# Substitutions in a minibinder against lumazine synthase

The target was 6,7-dimethyl-8-ribityllumazine synthase from Alphaproteobacteria.

Target sequence: MKFLIVVSDYYKGISSGLLSGASDVLNSKKIEFDTLLVPGAFEIPLAISCKIKANKGIYDGYIALGCIIKGQTYHFELISNESIRAISSLMLKHSLPIGYGIITCYNMDEAKERSGKNNKNKGAEAAIACVNMQKICRNINLISS

Starting binder: GEEEKKETEELKEFAEKIQQEIERRIEKFAKGELGKNEDASPSPNEQVFFFAIGLLLNIEGDDKKSKKKRKEIRKLVKIYLKKILDDYKKAKSN

A model of the two together, with the target as the first chain:
């Protein structure tokens, strides 16, 4: 069983914390993973889509990690909605687990809280969700006719 | 049959309502109205729920194996739906 973690490194400290949280969950469950860095959260759904097409059957699940901090950009709401819809569409189309760990917050302090060594790490939560989705897949495949 | 299709359609309607709730949270966040303990992003339970709906909709066929798989997935979808609704109640209580 192997997962792909797609992580935006726009906020390098936050991304490092999210990746650490996700990696700890996967290591604790002895799940192998690769890491792919992208420049920003907006690129994450496209990168997953490309990897699904290019690497058919290699990955049993995906984990999207990133951070969007409300700033001066007019496109904040659009980017947040587009990321969620794109990931939901990929899961529906391909029946593939995708854990969602893109933080949306008002400031760096909130981002740090949600990417730290605590029970609020969104990277860890996304990894757990992806593991649970994959557990559902395995249980369904074990149902005999 | 007819009862299975009706049940699946009802679950799809819940999926749409939950998607609308997530979009409402993003809109609330964009306005600066989201509380400190609220999150605009999908919760783990919401994420698993949408995945399970996707599995249900992608299993086609009238054979016994397909019907059994869809029945088990509908059970899981309902479990996660209950978790989501319970989470929403807790959020309103705080």
């Amino acid at each position: 069983m192997k997962f792909l973690i797609v992580v935006s490194d726009y906020y390098k400290g936050i991304s490092s914390g999210l990746l650490s949280g996700a990696s700890d969950v996967l290591n604790s469950k002895k799940i192998e993973f690769d890491t792919l860095l992208v420049p920003g959260a907006f690129e994450i759904p496209l990168a997953i889509s490309c990897k699904i097409k290019a690497n058919k059957g290699i990955y049993d699940g995906y984990i999207a990690l990133g951070c969007i901090i409300k700033g001066q950009t007019y496109h904040f709401e659009l980017i947040s909605n587009e990321s969620i819809r794109a990931i939901s569409s990929l899961m529906l189309k391909h029946s593939l687990p995708i854990g969602y760990g893109i933080i949306t917050c008002y400031n760096m302090d909130e981002a740090k809280e949600r990417s730290g060594k605590n029970n609020k790490n969104k990277g860890a939560e996304a990894a757990i969700a992806c593991v649970n989705m994959q557990k559902i897949c395995r249980n369904i495949n074990l149902i005999s006719s | 049959g007819e009862e299975e299709k009706k049940e699946t359609e009802e679950l799809k309607e819940f999926a749409e309502k939950i998607q609308q709730e997530i979009e409402r949270r993003i809109e609330k966040f964009a306005k600066g109205e989201l509380g400190k303990n609220e999150d605009a992003s999908p919760s783990p339970n919401e994420q698993v729920f949408f995945f399970a709906i996707g599995l249900l909709l992608n299993i086609e066929g009238d054979d016994k194996k397909s019907k059994k798989k869809r029945k088990e997935i509908r059970k899981l979808v309902k479990i996660y739906l209950k978790k989501i609704l319970d989470d929403y109640k807790k959020a309103k209580s705080n």

All structures, and all gains or losses in binding, were computed rather than measured.

Mutant 1. N to K at position 58, in the binder's second helix, replaced a residue hydrogen-bonded to target S95 and the L92 backbone. The mutant looked like a better binder in the prediction and became the working design. Lysine kept both bonds and added one to the target's K93 backbone. Its long, positive side chain probably suited the carbonyls at this helix end.

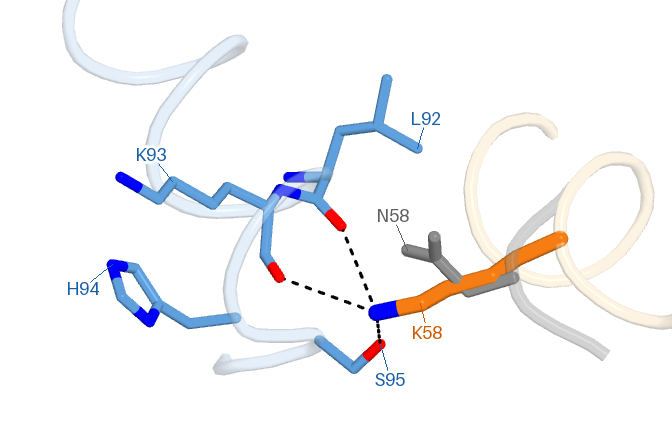
N to K at position 58 beside target L92, K93, H94 and S95, with the old side chain gray, the new one orange and the target blue. Throughout, dashed lines are the polar contacts of just the one model drawn; the text goes by what most predictions agree on, which may be fewer bonds.

Mutant 2. E to L at position 38 altered a loop residue grazing target R114, and I to V at 73 shortened a third-helix residue lying against target I140. Against the working design, the mutant lost on predicted affinity. V73 still met I140, and L38's backbone bonded to R114. Contacts lost elsewhere, with target Y106 and T104, suggested a shifted loop.

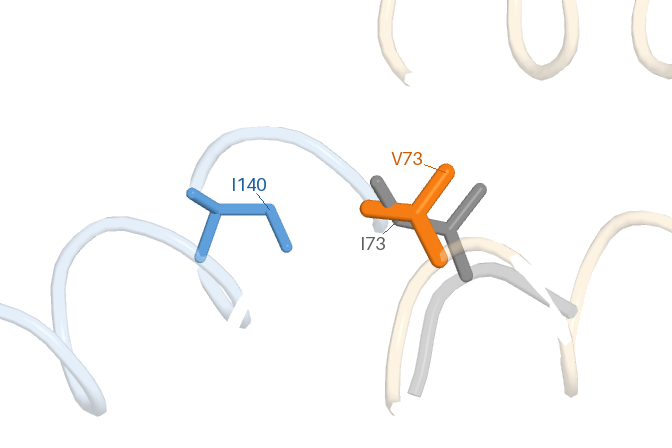
I to V at position 73 beside target I140.

Mutant 3. This combined E to D at positions 27 and 38 with F to Y at 51. E27 sat near the target's like-charged E77, E38 brushed R114, and F51 lay among target M91, S95, L96, P97, M133 and C137. The modelled interaction was weakened. D27 made no steady contact, D38's backbone bonded to R114, and Y51 kept most neighbors. A hydroxyl may have suited that largely nonpolar pocket poorly, though bonds to target Y106 and T104 also disappeared.

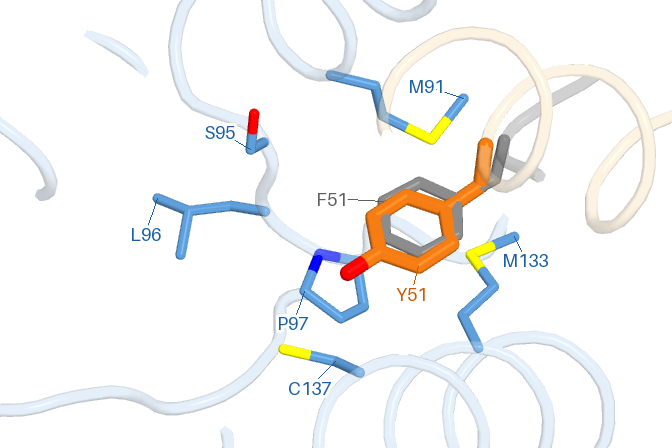
F to Y at position 51 among target M91, L96, P97, M133 and C137.

Mutant 4. K to E at position 58 reversed the charge bonded to target L92, K93 and S95, while Y to S at 80 removed a ring skimming target N132. This binder was predicted to grip much worse. E58 held only S95, and S80 had no stable partner. A carboxylate cannot donate hydrogen bonds to carbonyls, which likely contributed.

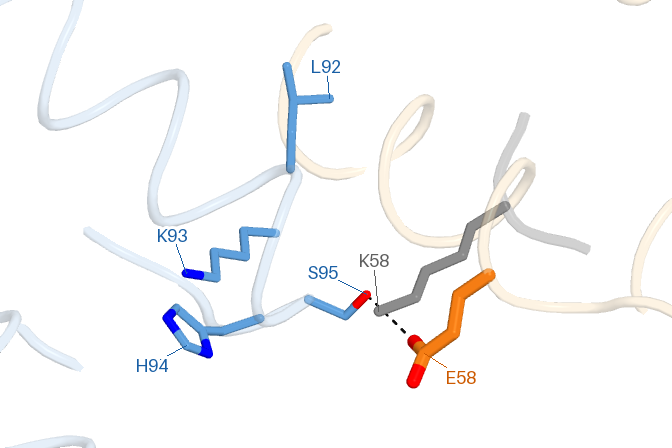
K to E at position 58 beside target L92, K93 and S95.

Mutant 5. The substitutions were E to F at position 27, near target E77; D to W at 39, salt-bridged to target K122; and K to S at 58, bonded to target L92, K93 and S95. The computed advantage went heavily to the working design. F27 rested against E77, and W39 against target R114 and K122 without a salt bridge. S58 only grazed S95, apparently too short to replace lysine.

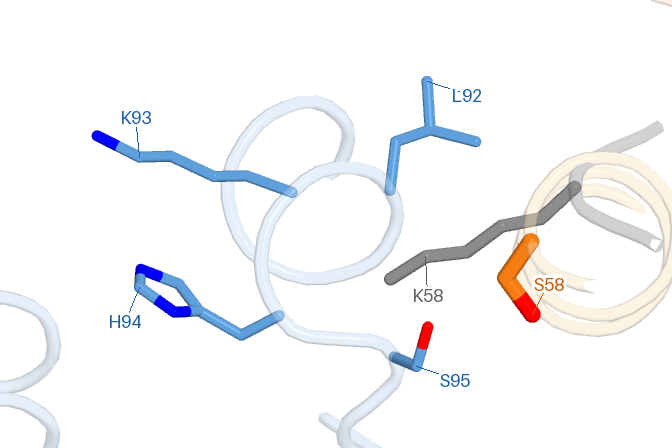
K to S at position 58 beside target L92, K93 and S95.

Mutant 6. E to S at position 33 changed a loop residue backbone-bonded to target Y106. It came with K to T at 58, at the target's L92–S95 site, and Y to F at 80, just touching target N132. The model made this a much worse binder. S33 and T58 retained only faint contacts, and F80 nothing steady. Losing the lysine's bonds was again a plausible cause.

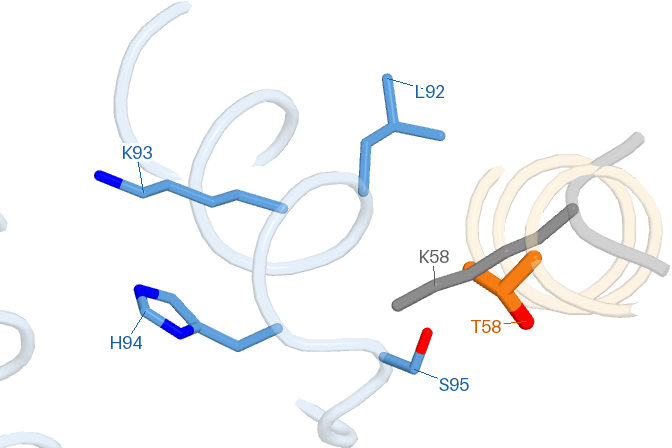
K to T at position 58 beside target L92, K93 and S95.

Mutant 7. F to N at position 29 removed a first-helix ring that touched target K70, F76, T104, C105 and Y106. P to A at 44 changed a second-helix residue against target E125. The mutant won on predicted affinity and became the working design. N29 bonded to the T104 backbone, A44 bonded through its backbone to E125 and reached target A129, and binder D39 gained a salt bridge to target R114. Alanine's backbone NH, which proline lacks, may have helped offset the lost ring contacts.

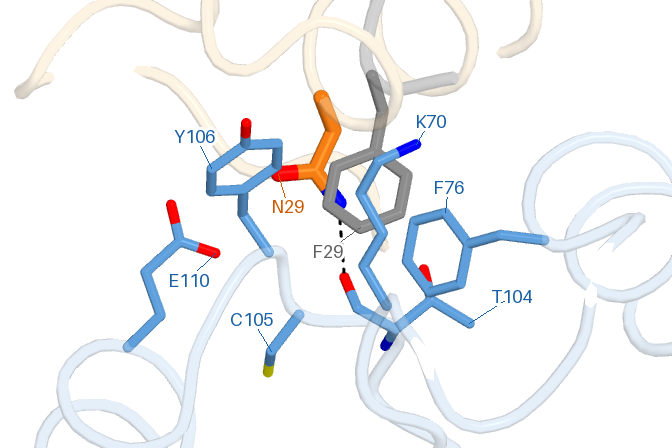
F to N at position 29 near target K70, F76, T104, C105 and Y106.

Mutant 8. I to L at position 22 altered a residue glancing off target I84. Q to L at 47 replaced one bonded to the target's Y100 backbone and touching A129. The computed interaction was greatly weakened. L22 lost steady contact, while L47 met target M91, G99, Y100 and M133 but lost the hydrogen bond. Nonpolar contact probably could not compensate for an unsatisfied backbone group.

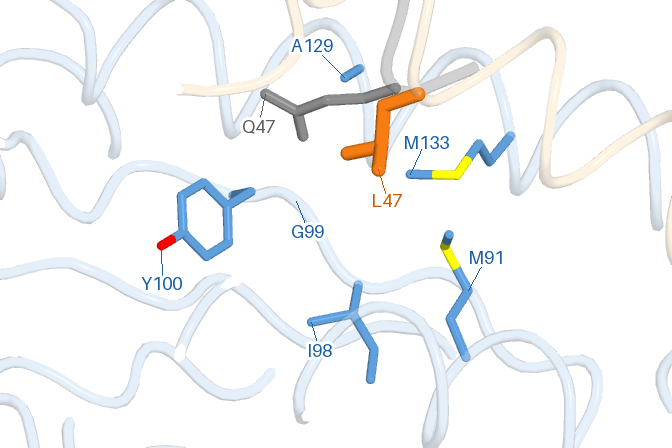
Q to L at position 47 among target M91, G99, Y100 and M133.

Mutant 9. A to R at position 52 enlarged a residue just reaching target I136, and E to L at 72 changed one against target I143. This binder's expected grip was far worse. R52 pressed against I136, and L72 added target N139. The added contacts did not explain the drop, though placing a charge against isoleucine may have been costly.

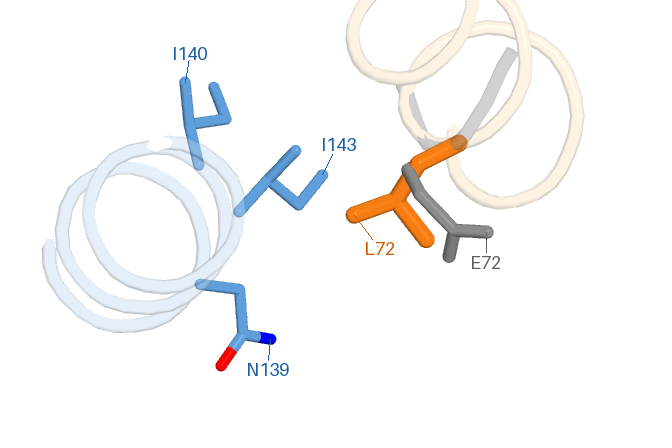
E to L at position 72 beside target N139, I140 and I143.

Mutant 10. N to V at position 29 replaced the bond partner of the target's T104 backbone, and D to S at 39 removed the acid paired with target R114 and K122. Predicted binding was roughly a tie, and the working design stayed. V29 settled against target F76, C105 and Y106, while S39 only skimmed both basic residues. Either the salt bridges mattered little or new contacts offset them.

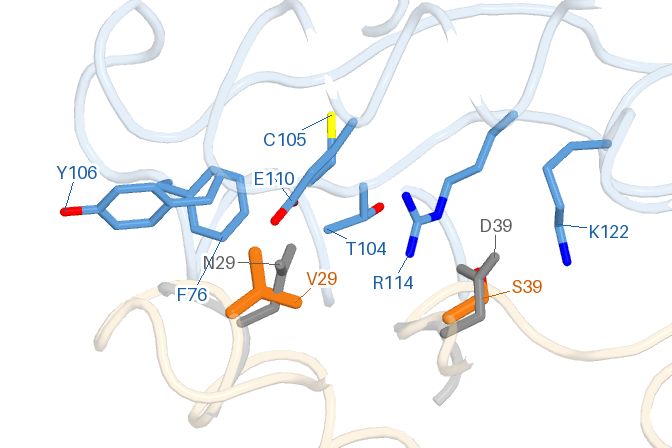
N to V at position 29 and D to S at 39 near target F76, T104, Y106, R114 and K122.

Mutant 11. This joined I to P at position 22, grazing target I84; V to L at 48, against target A129 and N132; and F to K at 51, in the target's M91/M133 pocket. It looked like a far worse binder computationally. The model could not place it reliably, so new contacts were unknown. A helix-breaking proline and a charge in a nonpolar pocket were both plausible causes.

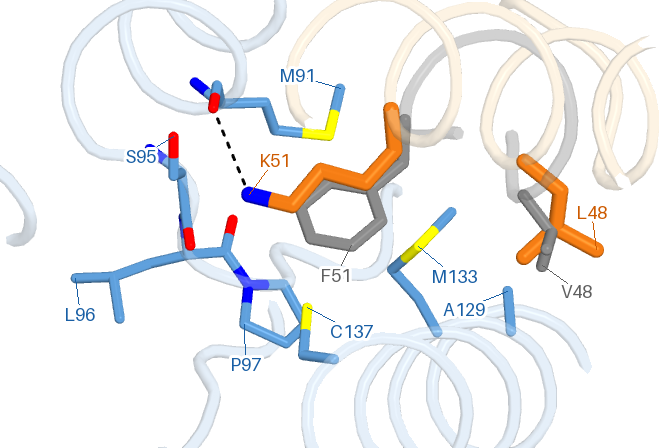
F to K at position 51 and V to L at 48, with target M91, L96, A129 and M133.

Mutant 12. The substitutions were D to Y at position 39, paired with target R114 and K122; F to L at 51, in the same pocket; and K to N at 58, at the target's L92–S95 site. The mutant lost heavily on predicted affinity. Y39 kept its neighbors without salt bridges, L51 lost target M91, and N58 lost the K93 bond. The reversal of mutant 1 likely accounted for part of the drop.

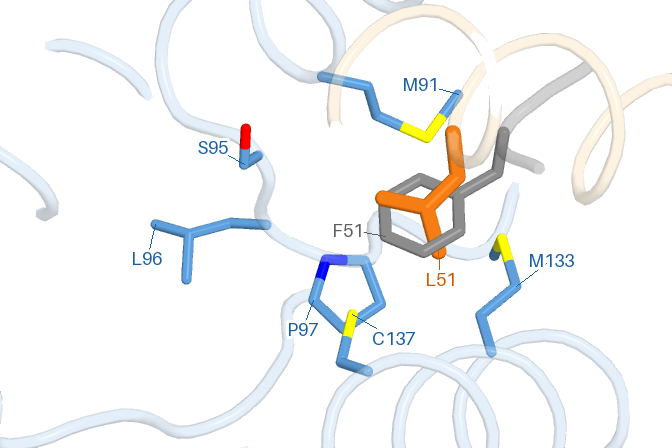
F to L at position 51 among target M91, L96, P97, M133 and C137.

Mutant 13. E to K at position 27 reversed the charge against target E77. In the third helix, K to Q at 69 changed a residue touching target I140, I143 and S144, and L to Y at 76 one touching target I136. The modelled interaction was strengthened, making this the working design. Q69 bonded to the I140 backbone, Y76 kept I136 and bonded to target N139, and binder Y80 bonded to target N132. K27 stayed against E77 without a salt bridge. New hydrogen bonds and reduced repulsion may both have helped.

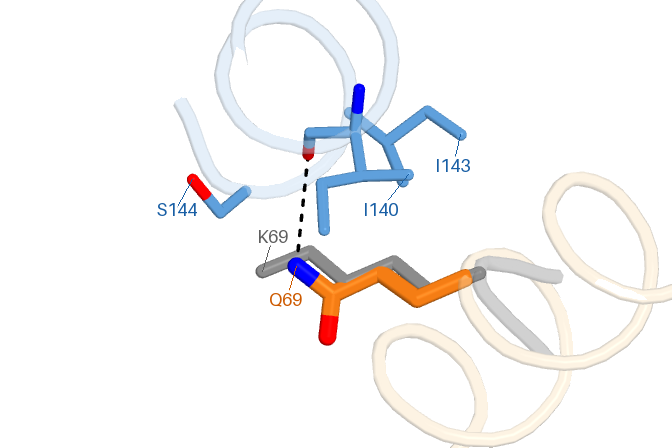
K to Q at position 69 beside target I140, I143 and S144.

Mutant 14. E to Q at position 23 neutralized a residue brushing target N81, and L to M at 34 changed a loop residue with no stable contact. The predicted grip was about the same, and neither was kept. Q23 bonded to N81 and M34 remained free. Binder S41 lost its bond to the target's I102 backbone, perhaps cancelling any gain.

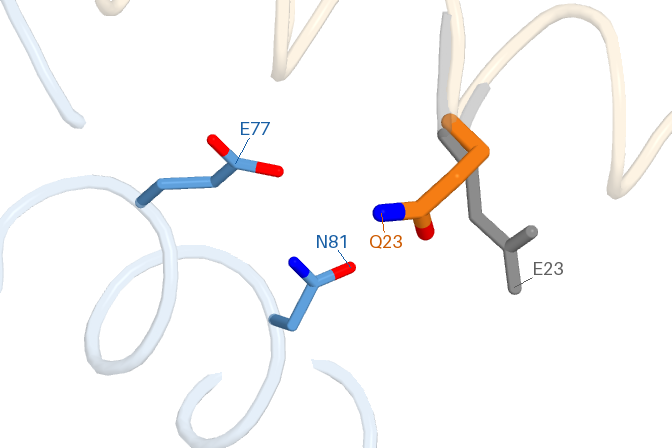
E to Q at position 23 near target E77 and N81.

Mutant 15. K to L at position 58 alone replaced the side chain bonded to target L92, K93 and S95. The computed advantage went to the working design. Leucine made only slight contact with L92 and S95. This isolated change suggested that the site rewarded hydrogen bonding over hydrophobic bulk.

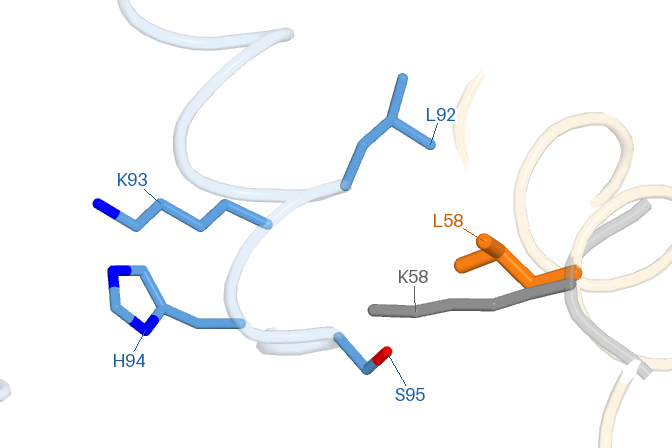
K to L at position 58 beside target L92, K93 and S95.

Mutant 16. K to S at position 36 and A to L at 40 changed loop residues grazing target K120 and T104, respectively; F to L at 50 changed one without steady contact. The mutant looked like a worse binder in the model. S36 skimmed target Y106 and E110, L40 leaned on T104, and L50 stayed uninvolved. Binder N29 and S41 lost their bonds to the target's backbone, possibly through crowding by L40.

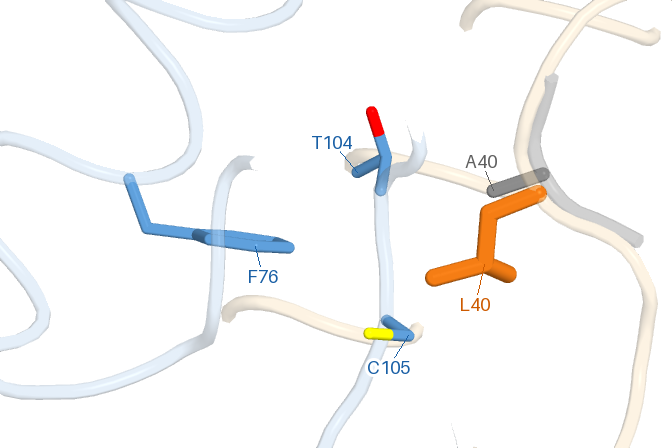
A to L at position 40 near target F76, T104 and C105.

Mutant 17. K to P at position 36 and S to Y at 43 changed loop residues lightly touching target K120 and the K122/E125 pair, respectively. The mutant about tied on predicted affinity and was not kept. P36 had no steady partner and Y43 remained marginal, suggesting that both positions were peripheral.

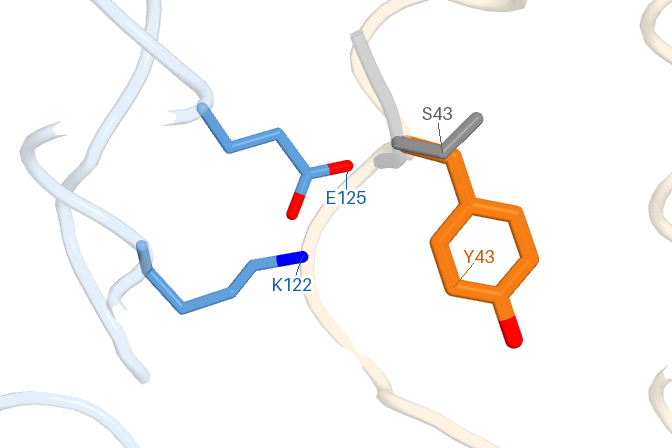
S to Y at position 43 near target K122 and E125.

The best design was mutant 13, predicted to bind far better than the start, with a confidently modelled interface. It carried K27, N29, A44, K58, Q69 and Y76.

Final binder: GEEEKKETEELKEFAEKIQQEIERRIKKNAKGELGKNEDASPSANEQVFFFAIGLLLKIEGDDKKSKKQRKEIRKYVKIYLKKILDDYKKAKSN

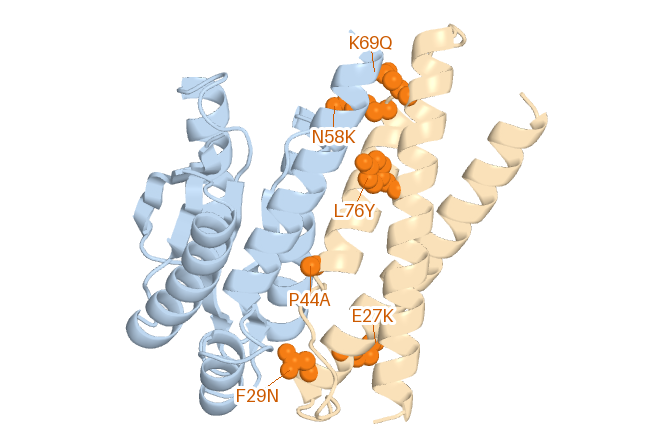
The final complex, with the target pale blue, the binder pale orange and side chains differing from the start as orange spheres.

The predictions favored hydrogen bonds to the target's backbone around a nonpolar center. The clearest preference was lysine at binder position 58, reaching target L92, K93 and S95. They also favored keeping F51 in the pocket of target M91, L96, P97, M133 and C137, Q47 at the Y100 backbone, and compact V48 against A129, although these were only changed alongside other positions.

The remaining gains came in groups: N29 with A44, at target T104 and E125, and K27 with Q69 and Y76, at target E77, I140 and N139. Valine at 29 with serine at 39 was tolerated. Mutants best avoided, by these predictions, were those that gave up K58 or Q47, replaced F51, put proline at 22, paired R52 with L72, or added bulk at 40, though only the loss of K58 was tested alone.